User: The target is a BON domain-containing protein from Kocuria.

Target sequence: MTVITRTARPTATPVRDDVLRSLSARGIAVSSADVLSEGREWSVVVSGRPAALTETEVRIAVWNTVLNHTAVHGLPEPVDGVRIRLDG

Starting antibody Fv, numbered sequentially along each chain: VH: EVQLVESGGGLVQPGGSLRLSCATSGFTFSNYWMSWVRQAPGKGLVWIGEVNPDGSKTNYTPSLKDQFTISRDNAKNTLYLQMNSLRAEDTAVYYCTRDPVPTTPSSSDSTEYWGQGTLVTVSS VL: DIQMTQSPSSLSASVGDRVTITCRASQDVLKFLNWYQQKPGKAPKLLIYYAKKLESGVPSRFSGSGSGTDFTFTISSLQPEDIATYYCQQDLSYPYTFGQGTKLEIK

Reply: Every structure and binding effect discussed here is computed, not measured.

User: Does heavy-chain S106Y together with light-chain K53R help or hurt?

Reply: It hurts predicted binding badly, so the starting design remains the reference, the best design so far. There, light-chain Lys53 forms a salt bridge with target Asp80, while heavy-chain Ser106 only grazes target Thr7. Arginine keeps the positive charge, but the variant cannot be placed reliably on the target, leaving the cause unclear.

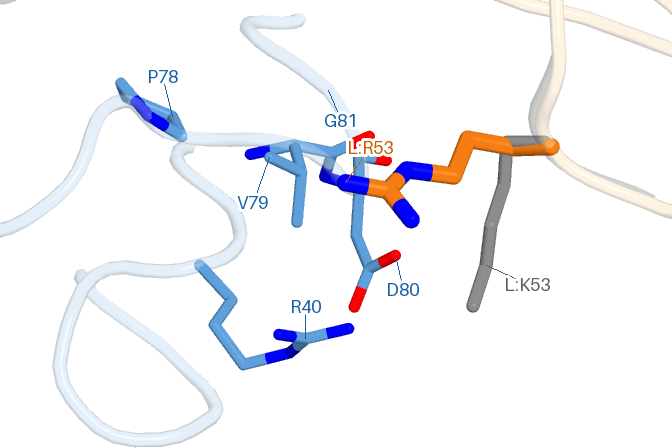
Light-chain K53R, overlaid on the reference pose, with the old side chain gray, the new one orange, and target residues including Arg40, Val79 and Asp80 blue. Here and below, any dashes link polar atoms that lie close in one sampled model; the description keeps to bonds found in a majority of the models.

User: Does the variant with heavy-chain S110L and light-chain Y94T bind more poorly than the reference?

Reply: Yes, it is predicted to, and both swaps are dropped. Light-chain Tyr94 rests against target Glu55 and hydrogen-bonds to target Arg59; heavy-chain Ser110 just brushes target Arg83. Threonine may be too short to replace the tyrosine, but the new pose is uncertain and the leucine could also matter.

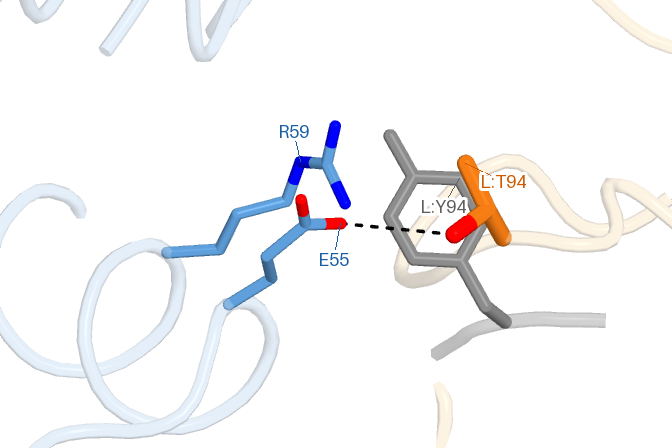
Light-chain Y94T beside target Glu55 and Arg59.

User: Does heavy-chain D99E lose or gain affinity?

Reply: It loses predicted affinity and is set aside. Heavy-chain Asp99, in CDR-H3, forms a salt bridge with target Arg85. No dependable pose emerges for glutamate, but since it has the same charge and is one carbon longer, the site seems sensitive to length.

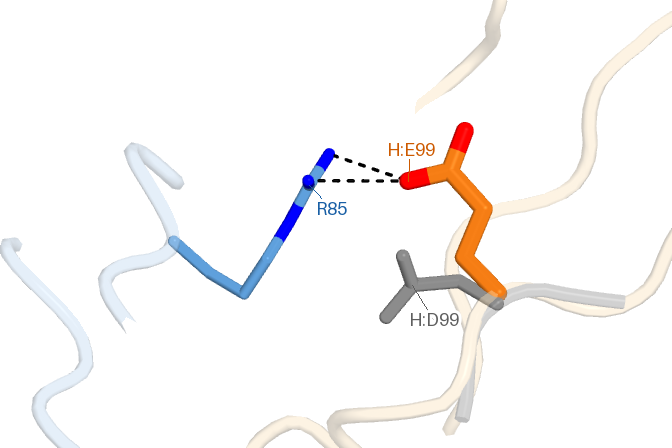
Heavy-chain D99E beside target Arg85.

User: Does heavy-chain V101I strengthen binding?

Reply: No, modelled binding gets much weaker, so valine stays. Heavy-chain Val101 lies against Arg83 and Arg85 on a target strand. Isoleucine adds only a carbon, and with no trustworthy pose for the variant, the contacts do not explain so large a loss.

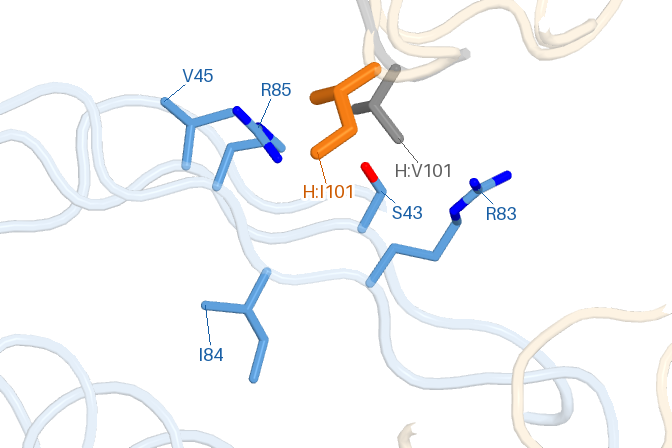
Heavy-chain V101I, overlaid on the reference pose, near target Val45, Arg83 and Arg85.

User: Suppose heavy-chain D99E and light-chain D91E were both present. Would this be a poorer binder?

Reply: Yes, a poorer one by prediction, and neither is kept. Both acids grow longer: heavy-chain Asp99, which pairs with target Arg85, and light-chain Asp91, which hardly reaches target Arg59. Their new contacts are uncertain, but D99E is unfavorable alone and the second swap does not rescue it.

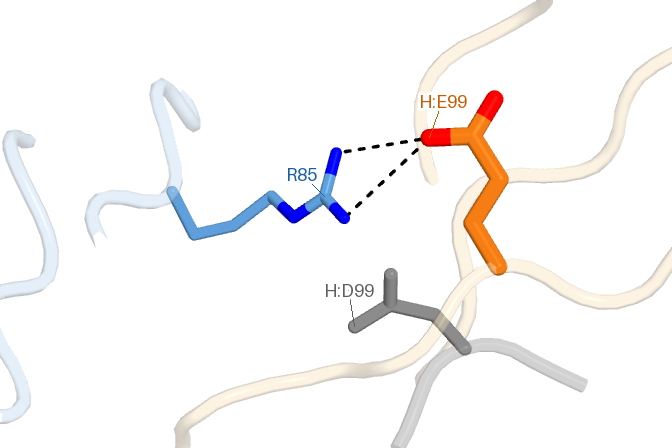
Heavy-chain D99E, from the double swap, with target Arg85.

User: Does heavy-chain S110Y with light-chain Y94R help or hurt?

Reply: It helps predicted binding, and this variant becomes the reference. Where serine scarcely met the target, heavy-chain Tyr110 lies across target Asp34, Leu36 and Ser43, hydrogen-bonds to that aspartate and makes a backbone hydrogen bond with target Arg83. Light-chain Arg94 trades a hydrogen bond to target Arg59 for a salt bridge with target Glu55, but sits near the target's positive Arg59 and Arg85. The ring covering the target's strands plausibly supplies the gain, though neither swap appears alone.

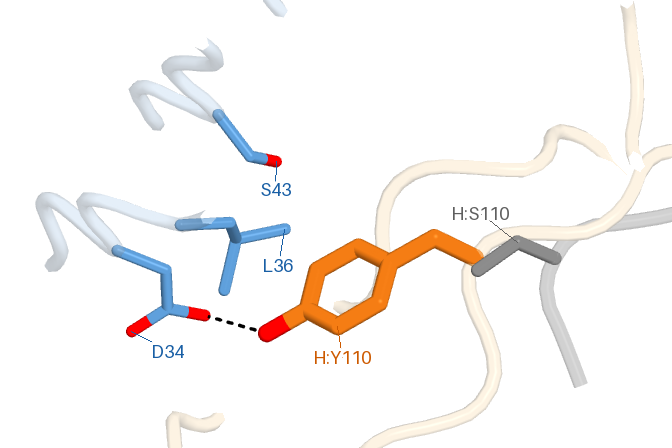
Heavy-chain S110Y with target Asp34, Leu36 and Ser43.

User: Is the variant with heavy-chain V101I and light-chain R94Y a weaker binder than this reference?

Reply: No, computed binding is comparable, and the reference stands. Heavy-chain Ile101 touches target Arg83 and Arg85 as valine does. Light-chain Tyr94 gives up the salt bridge to target Glu55 and recovers its hydrogen bond to target Arg59. Isoleucine can evidently fit in this setting, although the two swaps may offset each other.

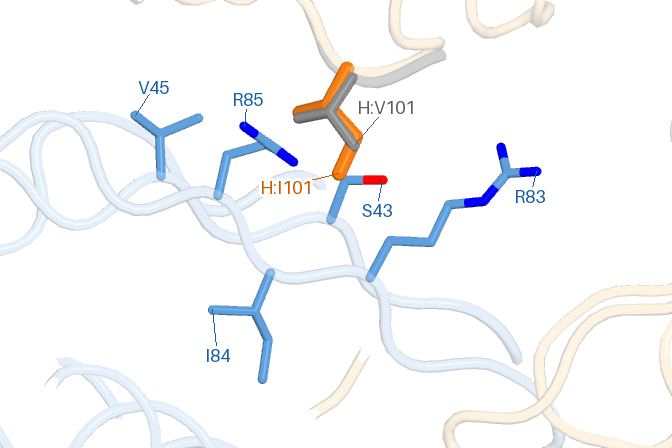
Heavy-chain V101I near target Ser43, Val45, Arg83 and Arg85.

User: Is affinity lost or gained with heavy-chain T104G?

Reply: Predicted affinity is gained, so the swap is carried forward. Heavy-chain Thr104 has no lasting target contact and glycine only skims target Ser32, but nearby heavy-chain Ser106 gains a hydrogen bond to target Asp34. Glycine's flexible backbone may let CDR-H3 settle more comfortably.

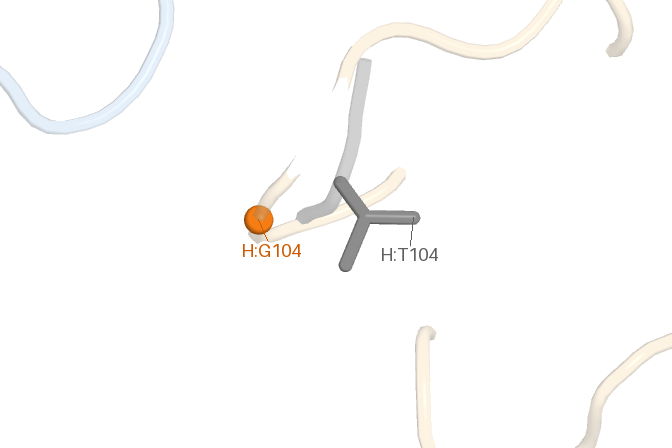
Heavy-chain T104G, with no target residue close enough to draw.

User: Does light-chain F32I make binding stronger?

Reply: No, it becomes far weaker in the prediction, and phenylalanine stays. Light-chain Phe32, in CDR-L1, nestles against target Trp63 and Ile84. With isoleucine the pose shifts: the side chain meets target Arg85 instead, and heavy-chain Lys57 loses its salt bridge to target Glu55. The aromatic ring probably anchors the binder on this hydrophobic patch.

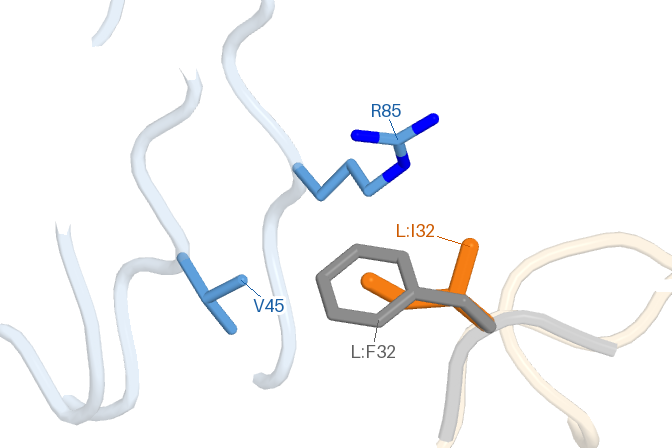
Light-chain F32I near target Val45 and Arg85, with the old binder overlaid on the new pose.

User: With heavy-chain T103E and light-chain R94Y in place, would the binder be poorer?

Reply: Yes, it is expected to be much poorer, so the pair is dropped. Heavy-chain Thr103 contacts target Val45, whereas glutamate brings a negative charge near target Asp87. Light-chain Tyr94 again hydrogen-bonds to target Arg59. Since that reversal also appears in a neutral variant, the glutamate is the likelier cause.

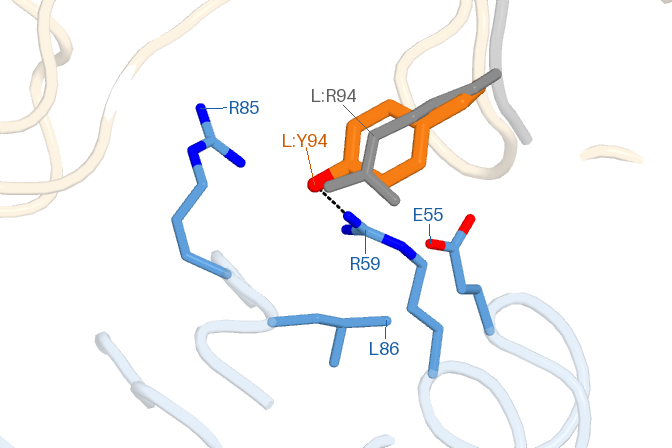
Light-chain R94Y among target Glu55, Arg59, Arg85 and Leu86.

User: Do light-chain K52R and K53Y help or hurt?

Reply: They hurt modelled binding severely, and both CDR-L2 lysines stay. Light-chain Lys52 touches target Asp80, and light-chain Lys53 forms salt bridges with target Glu41 and Asp80. Neutral tyrosine cannot make those bridges, though the variant's pose is unresolved. Charge may not be everything, since the earlier variant containing K53R also fares badly.

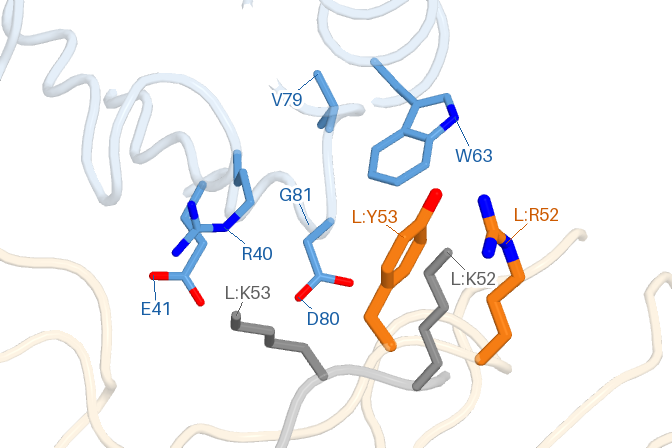
Light-chain K52R and K53Y near target Arg40, Glu41, Val79 and Asp80.

User: Does the variant with heavy-chain V101I and Y110R bind less well than the reference?

Reply: Yes, far less well by computation, and it is discarded. Heavy-chain Ile101 keeps valine's partners. Heavy-chain Arg110 forms a salt bridge with target Asp34 but lacks tyrosine's backbone hydrogen bond with target Arg83, and light-chain Tyr50 loses packing against target Trp63 and Asp80. Either swap could be responsible, as V101I has a mixed history.

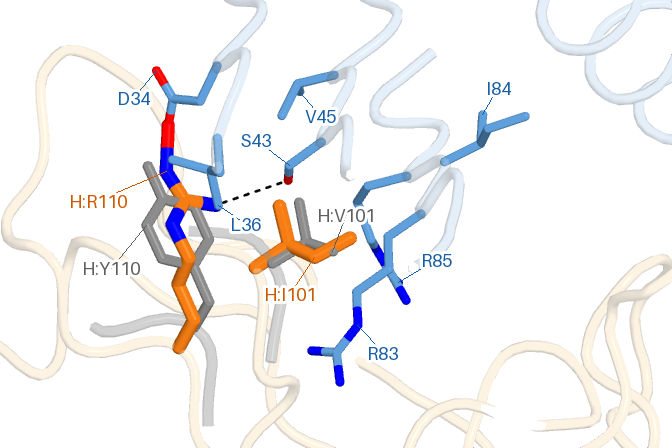
Heavy-chain V101I and Y110R with target Asp34, Leu36, Ser43, Arg83 and Arg85.

User: Does heavy-chain T103Y with light-chain Y50F lose or gain affinity?

Reply: It loses a great deal of predicted affinity, leaving the reference unchanged. Without the hydroxyl, light-chain Phe50 cannot hydrogen-bond to target Trp63, and it also loses contact with target Val82. Heavy-chain Tyr103 still touches target Val45 and now reaches target Asp87. The missing hydrogen bond is a plausible cause, but so is the added bulk in CDR-H3.

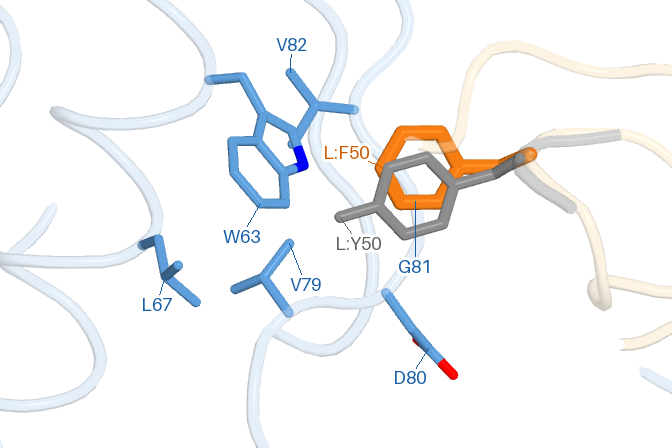
Light-chain Y50F with target Trp63, Asp80, Gly81 and Val82.

User: Does heavy-chain T103E alone strengthen binding?

Reply: No, computed binding gets much weaker, so threonine stays against target Val45. This variant has no reliable pose, but the earlier one containing T103E puts the glutamate near target Asp87. Repulsion between the acids and loss of threonine's compact fit could account for both results.

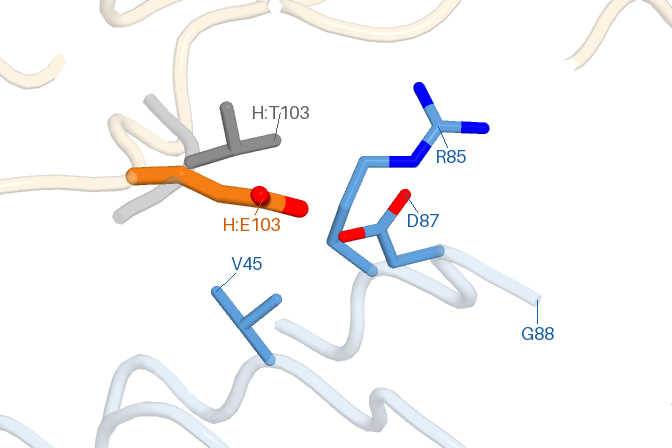
Heavy-chain T103E near target Val45, Arg85 and Asp87.

User: Suppose light-chain Y49A and R94Y were present. Would the binder become poorer?

Reply: No, it is predicted to be better, and both swaps enter the reference. In the framework, light-chain Tyr49 hydrogen-bonds to target Glu41 and leans on target Arg83; alanine makes no stable contact. Light-chain Tyr94 packs against target Glu55 and Arg59 and hydrogen-bonds to the latter, while heavy-chain Asn52 regains a hydrogen bond to target Asp87. Removing a positive charge near the target's arginines may help, and alanine may give the interface room to adjust, but their shares cannot be separated.

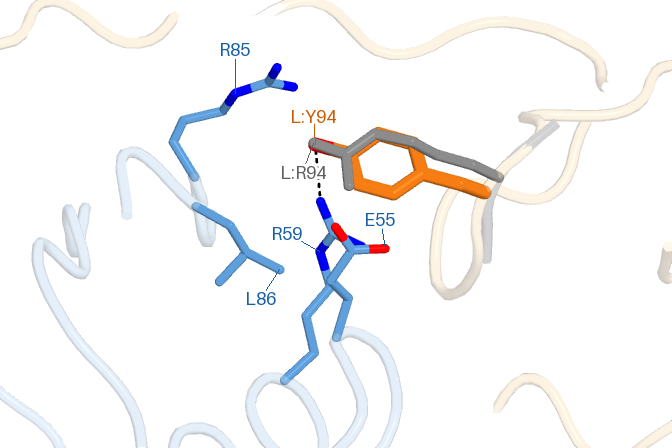
Light-chain R94Y with target Glu55, Arg59 and Arg85.

User: Does the variant with heavy-chain W33Q and light-chain E55Q bind more poorly than this reference?

Reply: Yes, according to the prediction, so neither is kept. Heavy-chain Trp33, in CDR-H1, spans target Val45, Arg85 and Asp87, while glutamine touches only the arginine. The pose shifts, and heavy-chain Asp99 loses its salt bridge to target Arg85. The light-chain swap removes only a marginal contact with target Arg83, so losing the broad ring probably matters more.

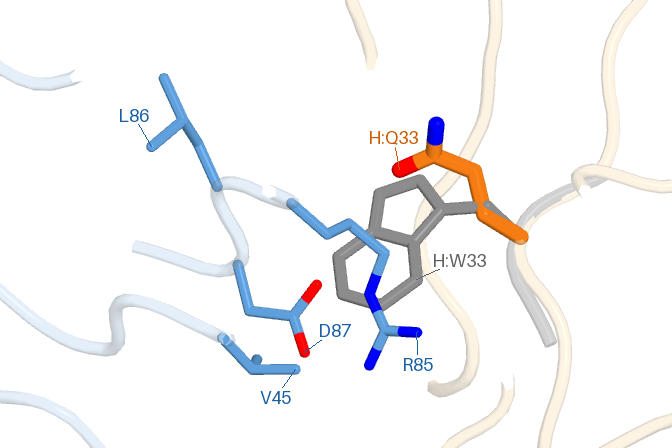
Heavy-chain W33Q with target Val45, Arg85, Leu86 and Asp87.

User: Is affinity lost or gained with heavy-chain N59E and light-chain Y96F?

Reply: Modelled affinity is gained, making this the reference. Light-chain Phe96, in CDR-L3, stays against target Arg59 without tyrosine's hydrogen bond. Heavy-chain Glu59 puts a like charge near target Glu55, which asparagine only grazed. Heavy-chain Trp33 picks up contact with target Leu86, but the swapped residues' own contacts do not explain the gain.

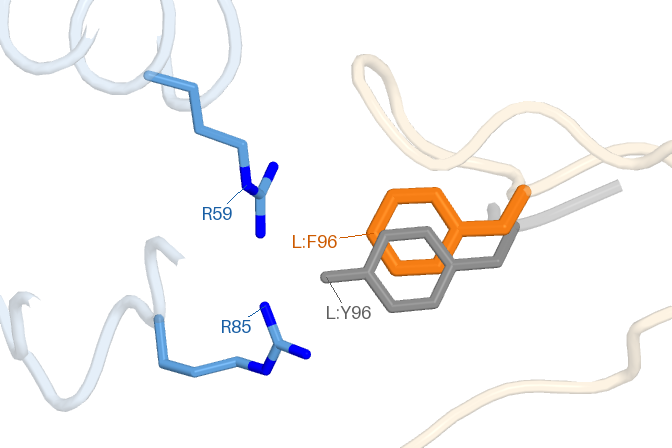
Light-chain Y96F beside target Arg59 and Arg85.

User: Do heavy-chain W33K and P100D strengthen binding?

Reply: No, predicted binding gets far weaker, and both are dropped. Heavy-chain Asp100 gains a salt bridge with target Arg83, which proline hardly touched. However, heavy-chain Lys33 loses tryptophan's contacts with target Val45, Leu86 and Asp87 and brings positive charge near target Arg59. As with W33Q, lost ring packing may be the cost, though removing proline could also loosen the loop.

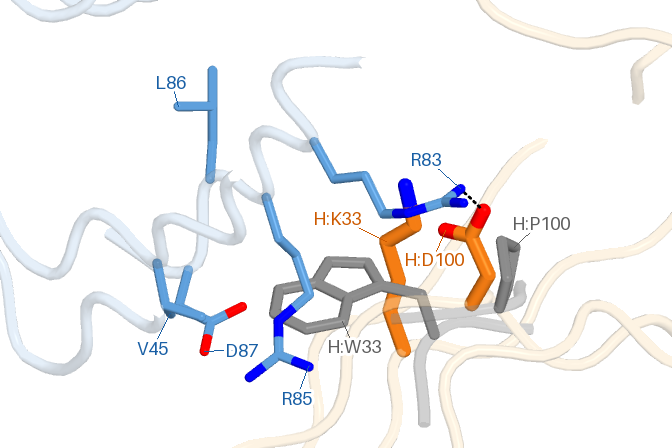
Heavy-chain W33K and P100D with target Val45, Arg83, Arg85 and Asp87.

User: Which design is best overall?

Reply: The one carrying heavy-chain N59E, T104G and S110Y with light-chain Y49A and Y96F; light-chain position 94 is back to tyrosine. It is predicted to bind far better than the starting design, and its interface is modelled with confidence.

Final sequence: VH: EVQLVESGGGLVQPGGSLRLSCATSGFTFSNYWMSWVRQAPGKGLVWIGEVNPDGSKTEYTPSLKDQFTISRDNAKNTLYLQMNSLRAEDTAVYYCTRDPVPTGPSSSDYTEYWGQGTLVTVSS VL: DIQMTQSPSSLSASVGDRVTITCRASQDVLKFLNWYQQKPGKAPKLLIAYAKKLESGVPSRFSGSGSGTDFTFTISSLQPEDIATYYCQQDLSYPFTFGQGTKLEIK

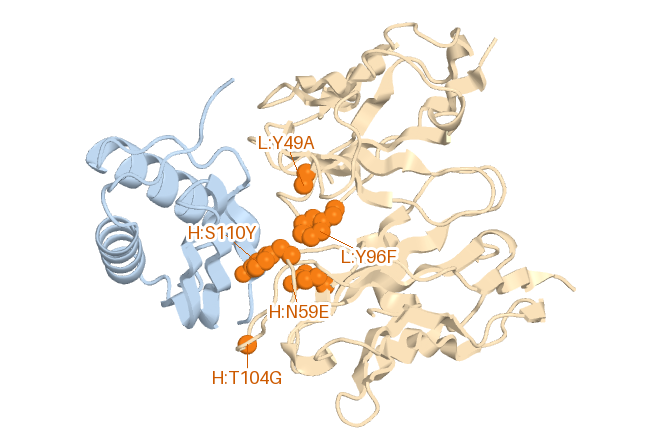
The final complex, with the target pale blue, the binder pale orange and side chains that differ from the start as orange spheres.

User: What does this target want from a binder?

Reply: Along the target's strands, the predictions favor broad rings beside compact side chains. Heavy-chain Trp33 covers target Val45 and Arg85 through Asp87, and heavy-chain Tyr110 covers target Leu36, Ser43 and Arg83. The short heavy-chain Asp99 pairs with target Arg85, while heavy-chain Val101, Thr103 and a flexible Gly104 suit the rest of that loop.

Around the target's helix, they favor aromatics: light-chain Phe32 and a hydrogen-bonding Tyr50 at target Trp63, and light-chain Tyr94 and Phe96 at target Arg59. Light-chain Lys53 supplies a positive partner for target Asp80 in a nearby loop.

Single swaps argue against glutamate at heavy-chain 99 or 103, isoleucine at light-chain 32 and, at least in the starting design, isoleucine at heavy-chain 101. Paired swaps suggest, less firmly, keeping heavy-chain Trp33 and Tyr110 and light-chain Tyr50 and Lys53. Variants that give up either heavy-chain ring are predicted to bind worse even when they gain a salt bridge.